# Mutating a nanobody against a Rhizobiaceae phosphopantetheinyl transferase

The surface covered by this nanobody was a patch of helices and loops, with a little strand, on a 4'-phosphopantetheinyl transferase family protein from Rhizobiaceae. It mixed aliphatic and aromatic side chains with acidic and basic ones. All structures and binding outcomes here came from computation, and none was measured.

Target sequence, possibly one domain of the protein: MGCILTQKADCGLDVEQIGRVDYRHLVPTVLAPEERSALLGLAEADRPDRFCEIWTLKEAYLKGRGLGISYPIRNISFSGFDGNRRCRVVGDERDDGSTWHFWSRPFAGAYSAAAAVRTQRDDVKFSATFIKDLP

Starting nanobody (VHH, 120 residues): DVQLVESGGGLVQAGGSLGLSCAASGTIYGTYAMGWYRQAPGKQREMVATSYVGGTTNYADSAKGRFTISRDNAKNTVYLQMNSLKPEDTAVYYCNYLRRSSSSPLSPYWGQGTQVTVSS

In silico complex, binder last:
């Protein structure tokens, strides 16, 4: 379980267990074409982690936007995995993804976590706190 | 908690048509996508067609113009109409439901598959 806190900024968080689902069969349904091409360029051993990272980024973005389950998730394309994660959103007049900042990291050895925040600032810093012993 | 039952497979001559259906039972809310995948011997399972809950569809290049996906939400059933069938369409066809909700992780469900054989 995860929680994200901001002051008056749209934000979202998602956490998913890496490998819980077989990514190979979901790639064409879930990933944008550019994401599929980039994923297939990785060594096979790295692909489950990257798929899970992309999925959690998409979920964090959608949660931050407050979009329902019918949003066409293939229209969101993430890149920048060697540095600053960013997204492009195709065919959405209300948001092209450019005002959003993203964070993603492996978590607790078996999970991927991602966060999204909408802001015009370019100096966004993410801080994560692991809470181990909840009652 | 979701059970999928495919039907409609069989043997058909090249140039023929075949309709597949997949009925879902159990708790079906939060459905993001319903679709069809196929796997031919010695090949990877591939997407054929996907129907998204918002009405958008996606087809593999090999299926465009020949196959049509549709759904009946009242019956929780997805259909694949396959026309102008070719021997290379021979495969086991799998129904796929993909659940997504604002509070639940991505949850794929798969049917057991139905054989489609297209003879030359």
């Amino acid at each position: 379980m995860g929680c994200i806190l901001t002051q008056k900024a749209d934000c979202g968080l998602d956490v998913e267990q890496i490998g819980r689902v077989d990514y190979r069969h979901l790639v064409p349904t879930v990933l944008a074409p550019e994401e599929r091409s980039a994923l297939l360029g990785l060594a096979e051993a790295d692909r489950p982690d990257r798929f899970c990272e992309i999925w959690t980024l998409k979920e964090a973005y959608l949660k931050g936007r407050g979009l329902g389950i019918s949003y066409p998730i293939r229209n969101i394309s993430f890149s920048g995995f060697d540095g600053n994660r960013r997204c492009r959103v195709v065919g959405d007049e209300r948001d092209d993804g450019s005002t959003w900042h993203f964070w993603s990291r492996p978590f607790a050895g078996a999970y991927s976590a991602a966060a999204a925040v909408r802001t015009q600032r370019d100096d966004v810093k993410f801080s994560a706190t692991f809470i181990k012993d909840l009652p | 908690d979701v059970q999928l039952v495919e039907s409609g497979g069989g043997l058909v001559q090249a140039g023929g048509s075949l309709g597949l259906s997949c009925a879902a039972s159990g708790t079906i809310y939060g459905t993001y996508a319903m679709g069809w995948y196929r796997q031919a011997p010695g090949k990877q399972r591939e997407m054929v067609a996907t129907s998204y809950v918002g009405g958008t569809t996606n087809y593999a290049d090999s299926a465009k113009g020949r196959f049509t996906i549709s759904r009946d939400n009242a019956k929780n059933t997805v259909y694949l109409q396959m026309n102008s069938l070719k021997p290379e369409d021979t495969a086991v066809y799998y129904c796929n439901y993909l659940r997504r909700s604002s509070s639940s992780p991505l949850s794929p469900y798969w049917g057991q598959g139905t054989q489609v054989t297209v003879s030359s």

Numbering runs sequentially along each chain and follows no antibody scheme. In each round, a script mutated the best design so far, called the template. The starting nanobody could not be placed reliably on the target.

## Round 1: T31→M

The binder's T31, in CDR1, was replaced by a longer, nonpolar methionine. With the starting pose uncertain, it had no known partner.

The result was a predicted gain, and M31 entered the template. The complex could now be modelled with confidence, but M31 had no consistent contact with the target, so the contacts did not explain the improvement.

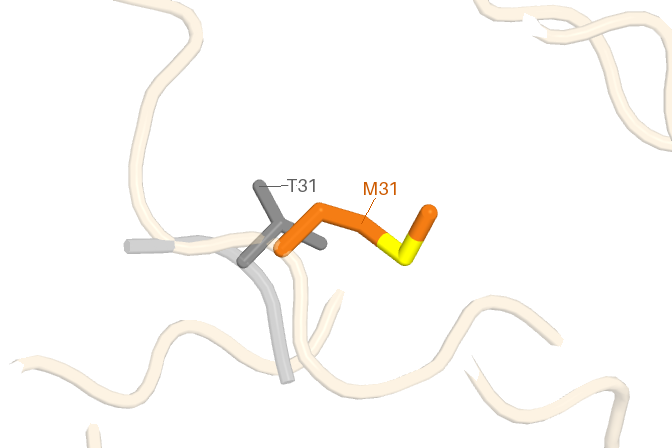
T31→M, with no target residue near enough to draw; close-ups show the old side chain in gray, the new one in orange and target residues in blue. Each close-up shows one of several predicted models, with close polar atoms joined by dashes; some don't hold up in repeat predictions, and the text doesn't count them.

## Round 2: Y32→F, V53→A and R100→Y

In CDR1, Y32 lay against the target's I73 and hydrogen-bonded to its backbone. V53 in CDR2 touched the target's S70. R100 in CDR3 rested on the target's W55 and I69, with a salt bridge to E59 and a hydrogen bond to the I69 backbone.

The calculation strongly disfavored the trio, and the template stayed. No reliable pose remained, and the loss could not be assigned to any one mutation.

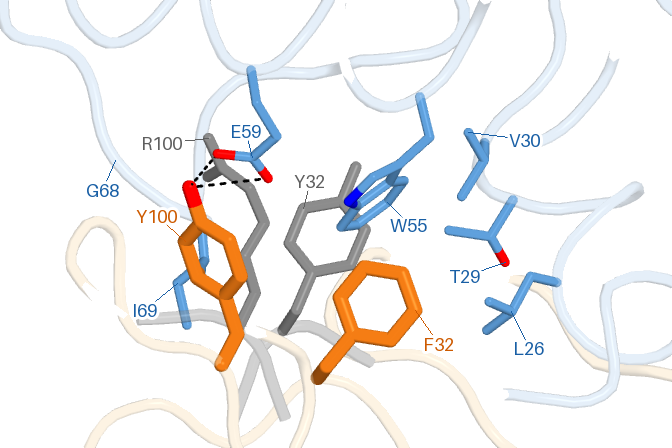
R100→Y and Y32→F, with target residues including T29, W55, E59 and I69.

## Round 3: V53→K and L106→V

V53 again started beside the target's S70. L106, in CDR3, leaned on the target's L26 and W55 while its backbone hydrogen-bonded to R20.

This pair was predicted to weaken binding greatly and was dropped. The pose became uncertain. Lysine may have been too long or too charged for its site, or valine too short to reach the hydrophobic surface.

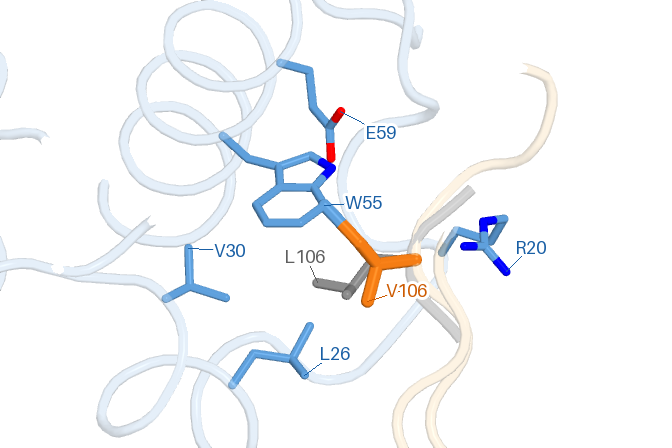
L106→V, with target residues R20, L26, V30, W55 and E59.

## Round 4: P108→L

P108, late in CDR3, sat against the target's V21 and L26.

Leucine was superior by the score and was carried forward. It kept both partners and added the target's H25. Elsewhere, the binder's Y32 gained contact with the target's I69 and a hydrogen bond to the Y71 backbone. Leucine's longer reach probably covered this largely nonpolar spot better, and removing the proline may also have let the loop settle.

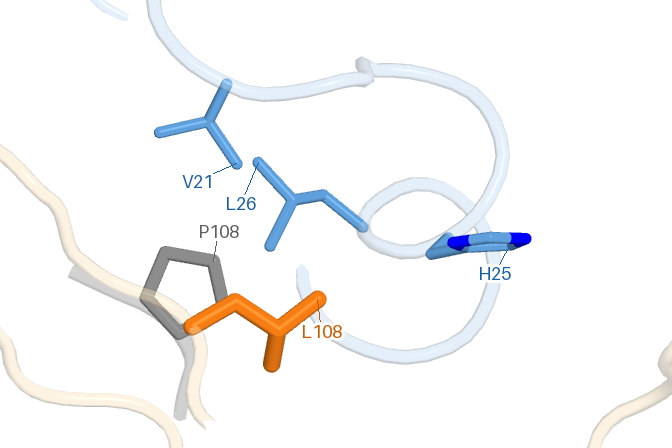
P108→L, with target residues V21, H25 and L26.

## Round 5: L106→W

In this template, L106 touched the target's W55 and made its backbone hydrogen bond to R20.

Predicted binding was essentially unchanged, so leucine stayed. Tryptophan preserved those interactions and also reached the target's E16, V21 and L26. There was evidently room for a large ring, although the wider contact brought no clear benefit here.

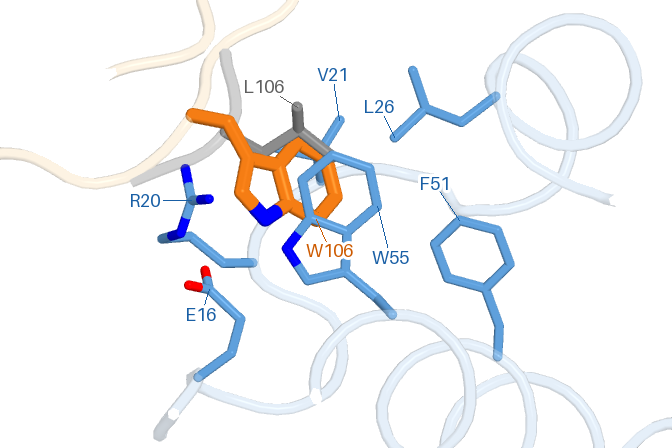
L106→W, with target residues including E16, R20, V21, L26 and W55.

## Round 6: R100→F

R100 still lay along the target's W55 and I69, bonding to E59 and the I69 backbone.

Phenylalanine gave a predicted loss and was discarded. Its ring touched the target's W55, E59 and I69, but the salt bridge and hydrogen bond were gone. A purely nonpolar ring probably left the nearby acidic group without a partner.

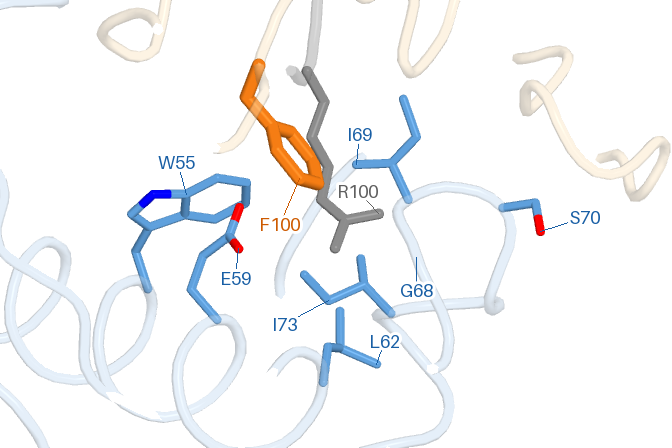
R100→F, with target residues including W55, E59, I69 and I73.

## Round 7: Y32→F and R100→Y

Y32 contacted the target's I69 and I73 and hydrogen-bonded to the backbone of Y71 and I73. R100 had the same partners as before: W55, E59 and I69.

The calculation favored this pair, and both joined the template. F32 kept the isoleucine contacts without the hydrogen bonds. Y100 covered the target's W55, E59 and I69 and hydrogen-bonded to D14 and E59. Tyrosine plausibly supplied the polar group that phenylalanine had lacked, though neither mutation was isolated.

The same pair had been part of the large predicted loss in round 2. That cast suspicion on V53→A, but the earlier template had also lacked L108.

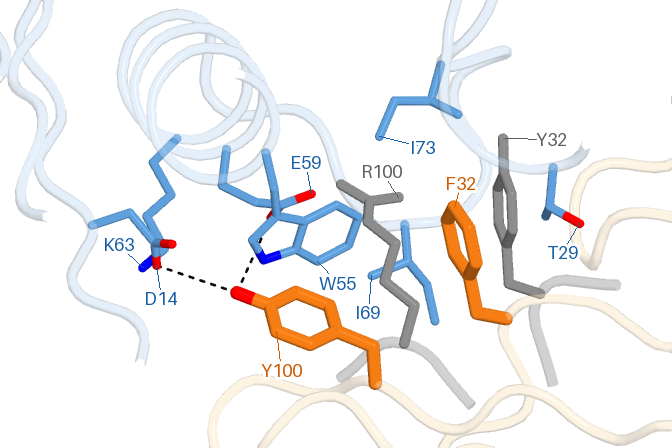
R100→Y and Y32→F, with target residues including D14, W55, E59, I69 and I73.

## Round 8: L98→R

L98, near the beginning of CDR3, rested against the target's L26.

Arginine was far inferior by the score, and the template was retained. The model no longer settled on a trustworthy pose. The likely cause was the cost of burying a long, charged side chain against a leucine.

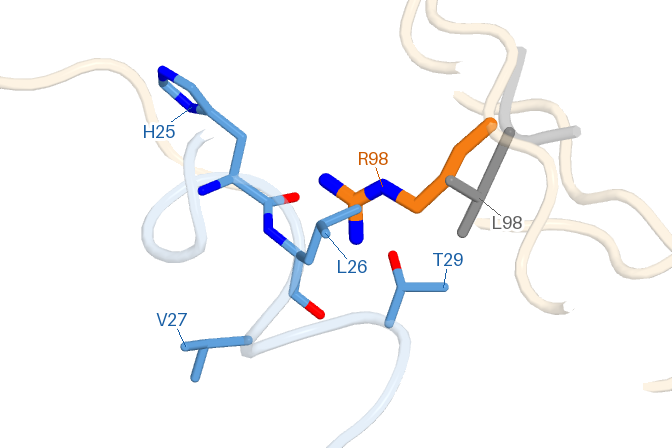
L98→R, laid onto the earlier design's pose, with target residues H25, L26, V27 and T29.

## Round 9: L106→I and S107→Q

L106 touched the target's L26 and W55, with its backbone bonded to R20. Its CDR3 neighbor S107 also hydrogen-bonded to R20.

Together the mutations were predicted to weaken binding, and neither was kept. I106 still met the target's L26 and W55 and added V21, but its backbone bond disappeared, and Q107 found no lasting partner. Losing the hold on R20 was a plausible cause, for which either mutation could have been responsible.

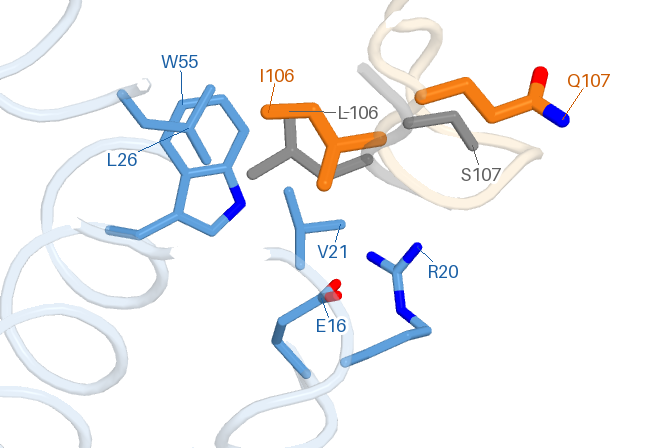
L106→I and S107→Q, with target residues E16, R20, V21, L26 and W55.

## Round 10: G30→N, L98→V and Y100→L

The binder's G30, in CDR1, had no regular partner. L98 touched the target's L26, while Y100 lay on W55, E59 and I69 and hydrogen-bonded to D14 and E59.

A large predicted loss followed, leaving the template as it was. The variant could not be positioned with confidence. Valine shortened a hydrophobic contact, and leucine removed both a ring and a hydroxyl, so either could have contributed.

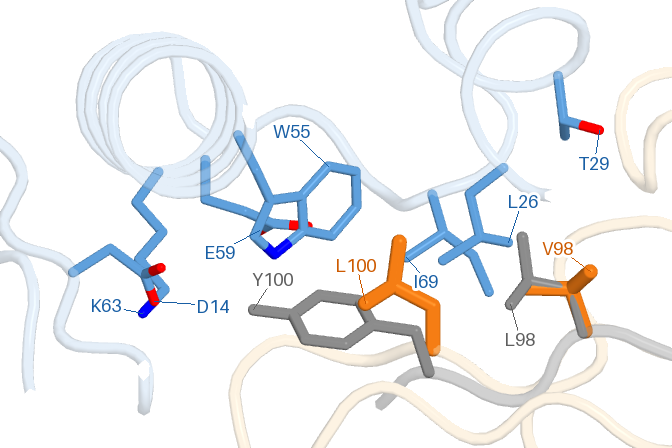
Y100→L and L98→V, with target residues including D14, L26, W55, E59 and I69.

## Round 11: L98→M

The starting point was again L98 against the target's L26.

Methionine was predicted to strengthen binding and became part of the template. It touched the target's T29 as well as L26, and the binder's framework residue Y37 gained contact with H25. A flexible, unbranched side chain seemed to fit this space, offering extra reach without arginine's charge.

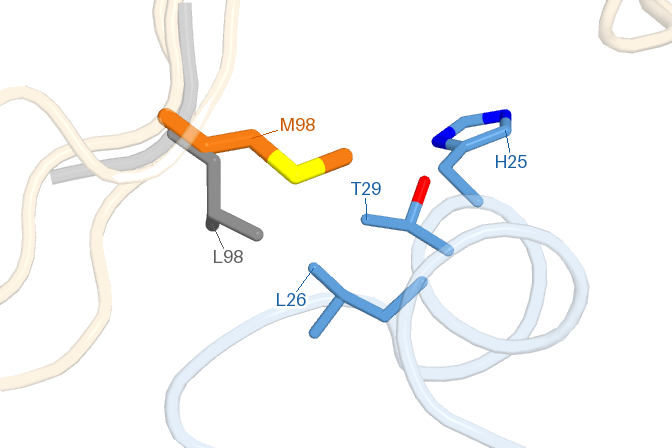
L98→M, with target residues H25, L26 and T29.

## Round 12: P105→G

P105, in CDR3, lay against the target's R20.

Glycine was disfavored by the calculation, so proline remained. G105 only grazed the target's E16 and R20, although the binder's S104 gained a backbone hydrogen bond to R20. In this setting, that bond may not have made up for the ring's contact and rigidity.

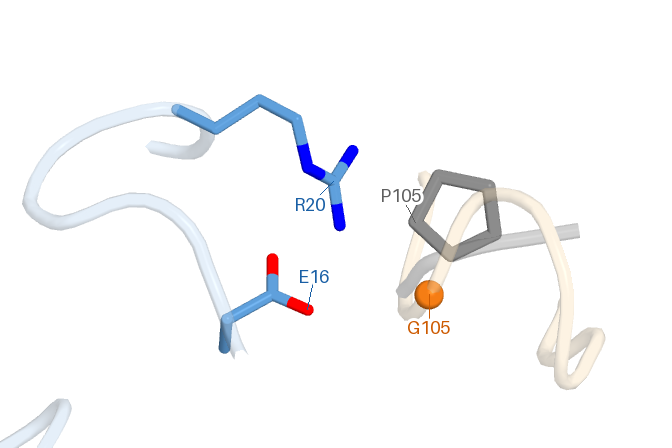
P105→G, with target residues E16 and R20.

## Round 13: Y52→L, P105→G and L106→W

Y52, in CDR2, touched the target's T29 and hydrogen-bonded to its backbone. P105 rested on the target's R20, and L106 contacted L26 and W55 while keeping its backbone bond to R20.

The combination produced a predicted gain, and all three were carried forward. L52 still touched the target's T29, which now hydrogen-bonded to the binder's T50. G105 only brushed E16 and R20, while W106 kept the R20 bond and spread across V21, L26, V30 and W55. The binder's F32 also reached W55, and Y100 traded its hydrogen bond to E59 for one to E16.

On their own, in earlier templates, G105 had been a predicted loss and W106 neutral. Glycine's flexibility may have helped seat the tryptophan, or L52 may have supplied the benefit; these rounds could not distinguish the two.

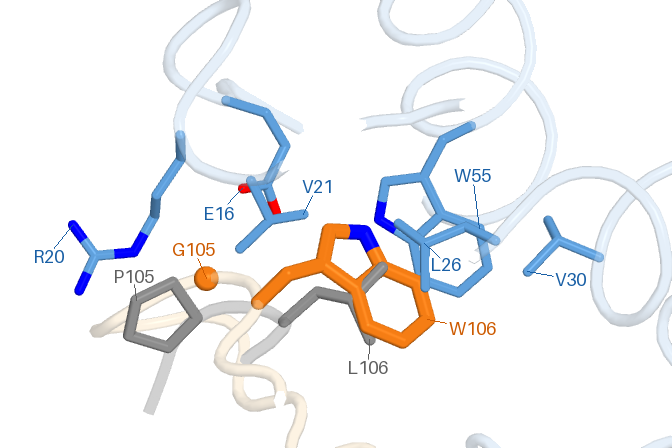
L106→W and P105→G, with target residues E16, R20, V21, L26, V30 and W55.

## Round 14: Y29→S

The binder's Y29, in CDR1, had no persistent contact with the target.

The score hardly moved, and tyrosine stayed. Serine found no partner either, although the binder's F32 picked up the target's T29. The mutated position probably lay outside the working interface.

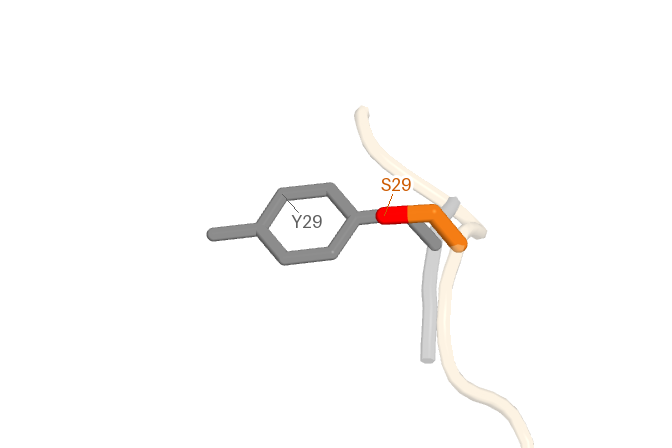
Y29→S, with no target residue close enough to be shown.

## Round 15: Y100→H

Y100 now hydrogen-bonded to the target's E16 and W55 and lay against E16, W55, E59 and I69.

Histidine came out about level in the calculation and was not adopted. It retained both hydrogen bonds, but its packing shrank to W55. The binder's F32 gained the target's T29, while W106 lost its backbone bond to R20. A smaller ring apparently sufficed when it could still hydrogen-bond.

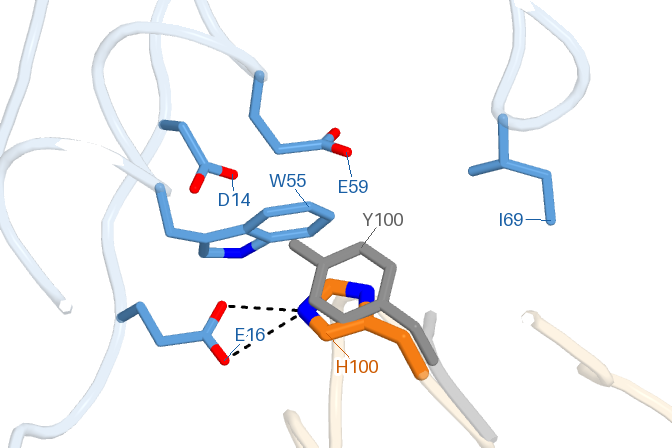
Y100→H, with target residues D14, E16, W55, E59 and I69.

## Round 16: G30→N

The binder's G30 still had no stable contact with the target.

Asparagine made no real difference to predicted binding, and glycine was kept. N30 did not engage the target either. This suggested that the CDR3 mutations had driven the loss in round 10, although the template had changed since then.

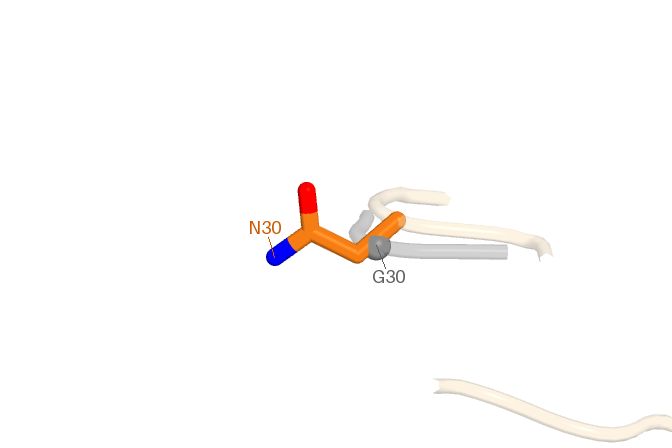
G30→N, with no target residue within drawing range.

## The resulting design

The best design was the template from round 13, which was far superior to the start by the score and had a confidently predicted interface. It carried T31→M, Y32→F, Y52→L, L98→M, R100→Y, P105→G, L106→W and P108→L.

Final sequence: DVQLVESGGGLVQAGGSLGLSCAASGTIYGMFAMGWYRQAPGKQREMVATSLVGGTTNYADSAKGRFTISRDNAKNTVYLQMNSLKPEDTAVYYCNYMRYSSSSGWSLYWGQGTQVTVSS

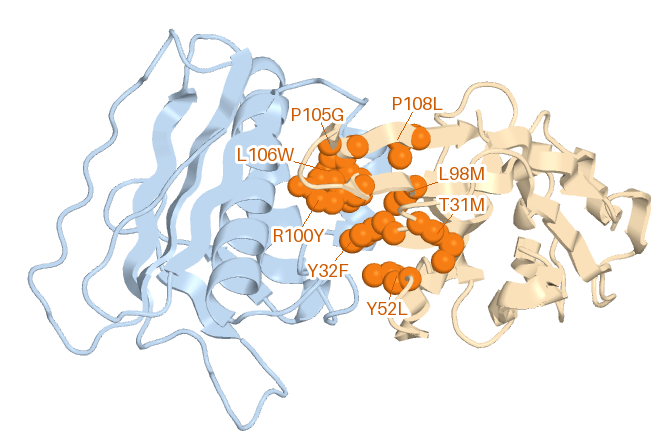
The whole final complex, with the target in pale blue, the binder in pale orange and the side chains that differ from the start as orange spheres.

## What this target wants from a binder

The predictions favored broad hydrophobic coverage of the target's V21, L26, V30, W55, I69 and I73. On the binder, that meant a flexible methionine at 98, leucine at 108, leucine or tryptophan at 106, and an aromatic ring at 32. Position 100, between the target's W55 and its acidic residues, did best with a ring able to hydrogen-bond, either tyrosine or histidine. Methionine at 31 was also favored, for reasons the contacts did not reveal.

Supporting contacts surrounded this core in the final model. The backbone of the binder's S104 and W106 held the target's R20, and S102 bonded to K63. In CDR2, T50 and L52 met the target's T29, V53 met I69 and S70, and N58 bonded to P28 and R74. The framework's Y37, R45 and W110 gathered around the target's H25, with M47 against P28.

The calculations argued against arginine at binder position 98, phenylalanine at 100, and glycine at 105 as a lone mutation. Replacing V53, placing valine or isoleucine at 106, and giving up the bonds to the target's R20 also looked risky, though that evidence came mainly from combined mutations.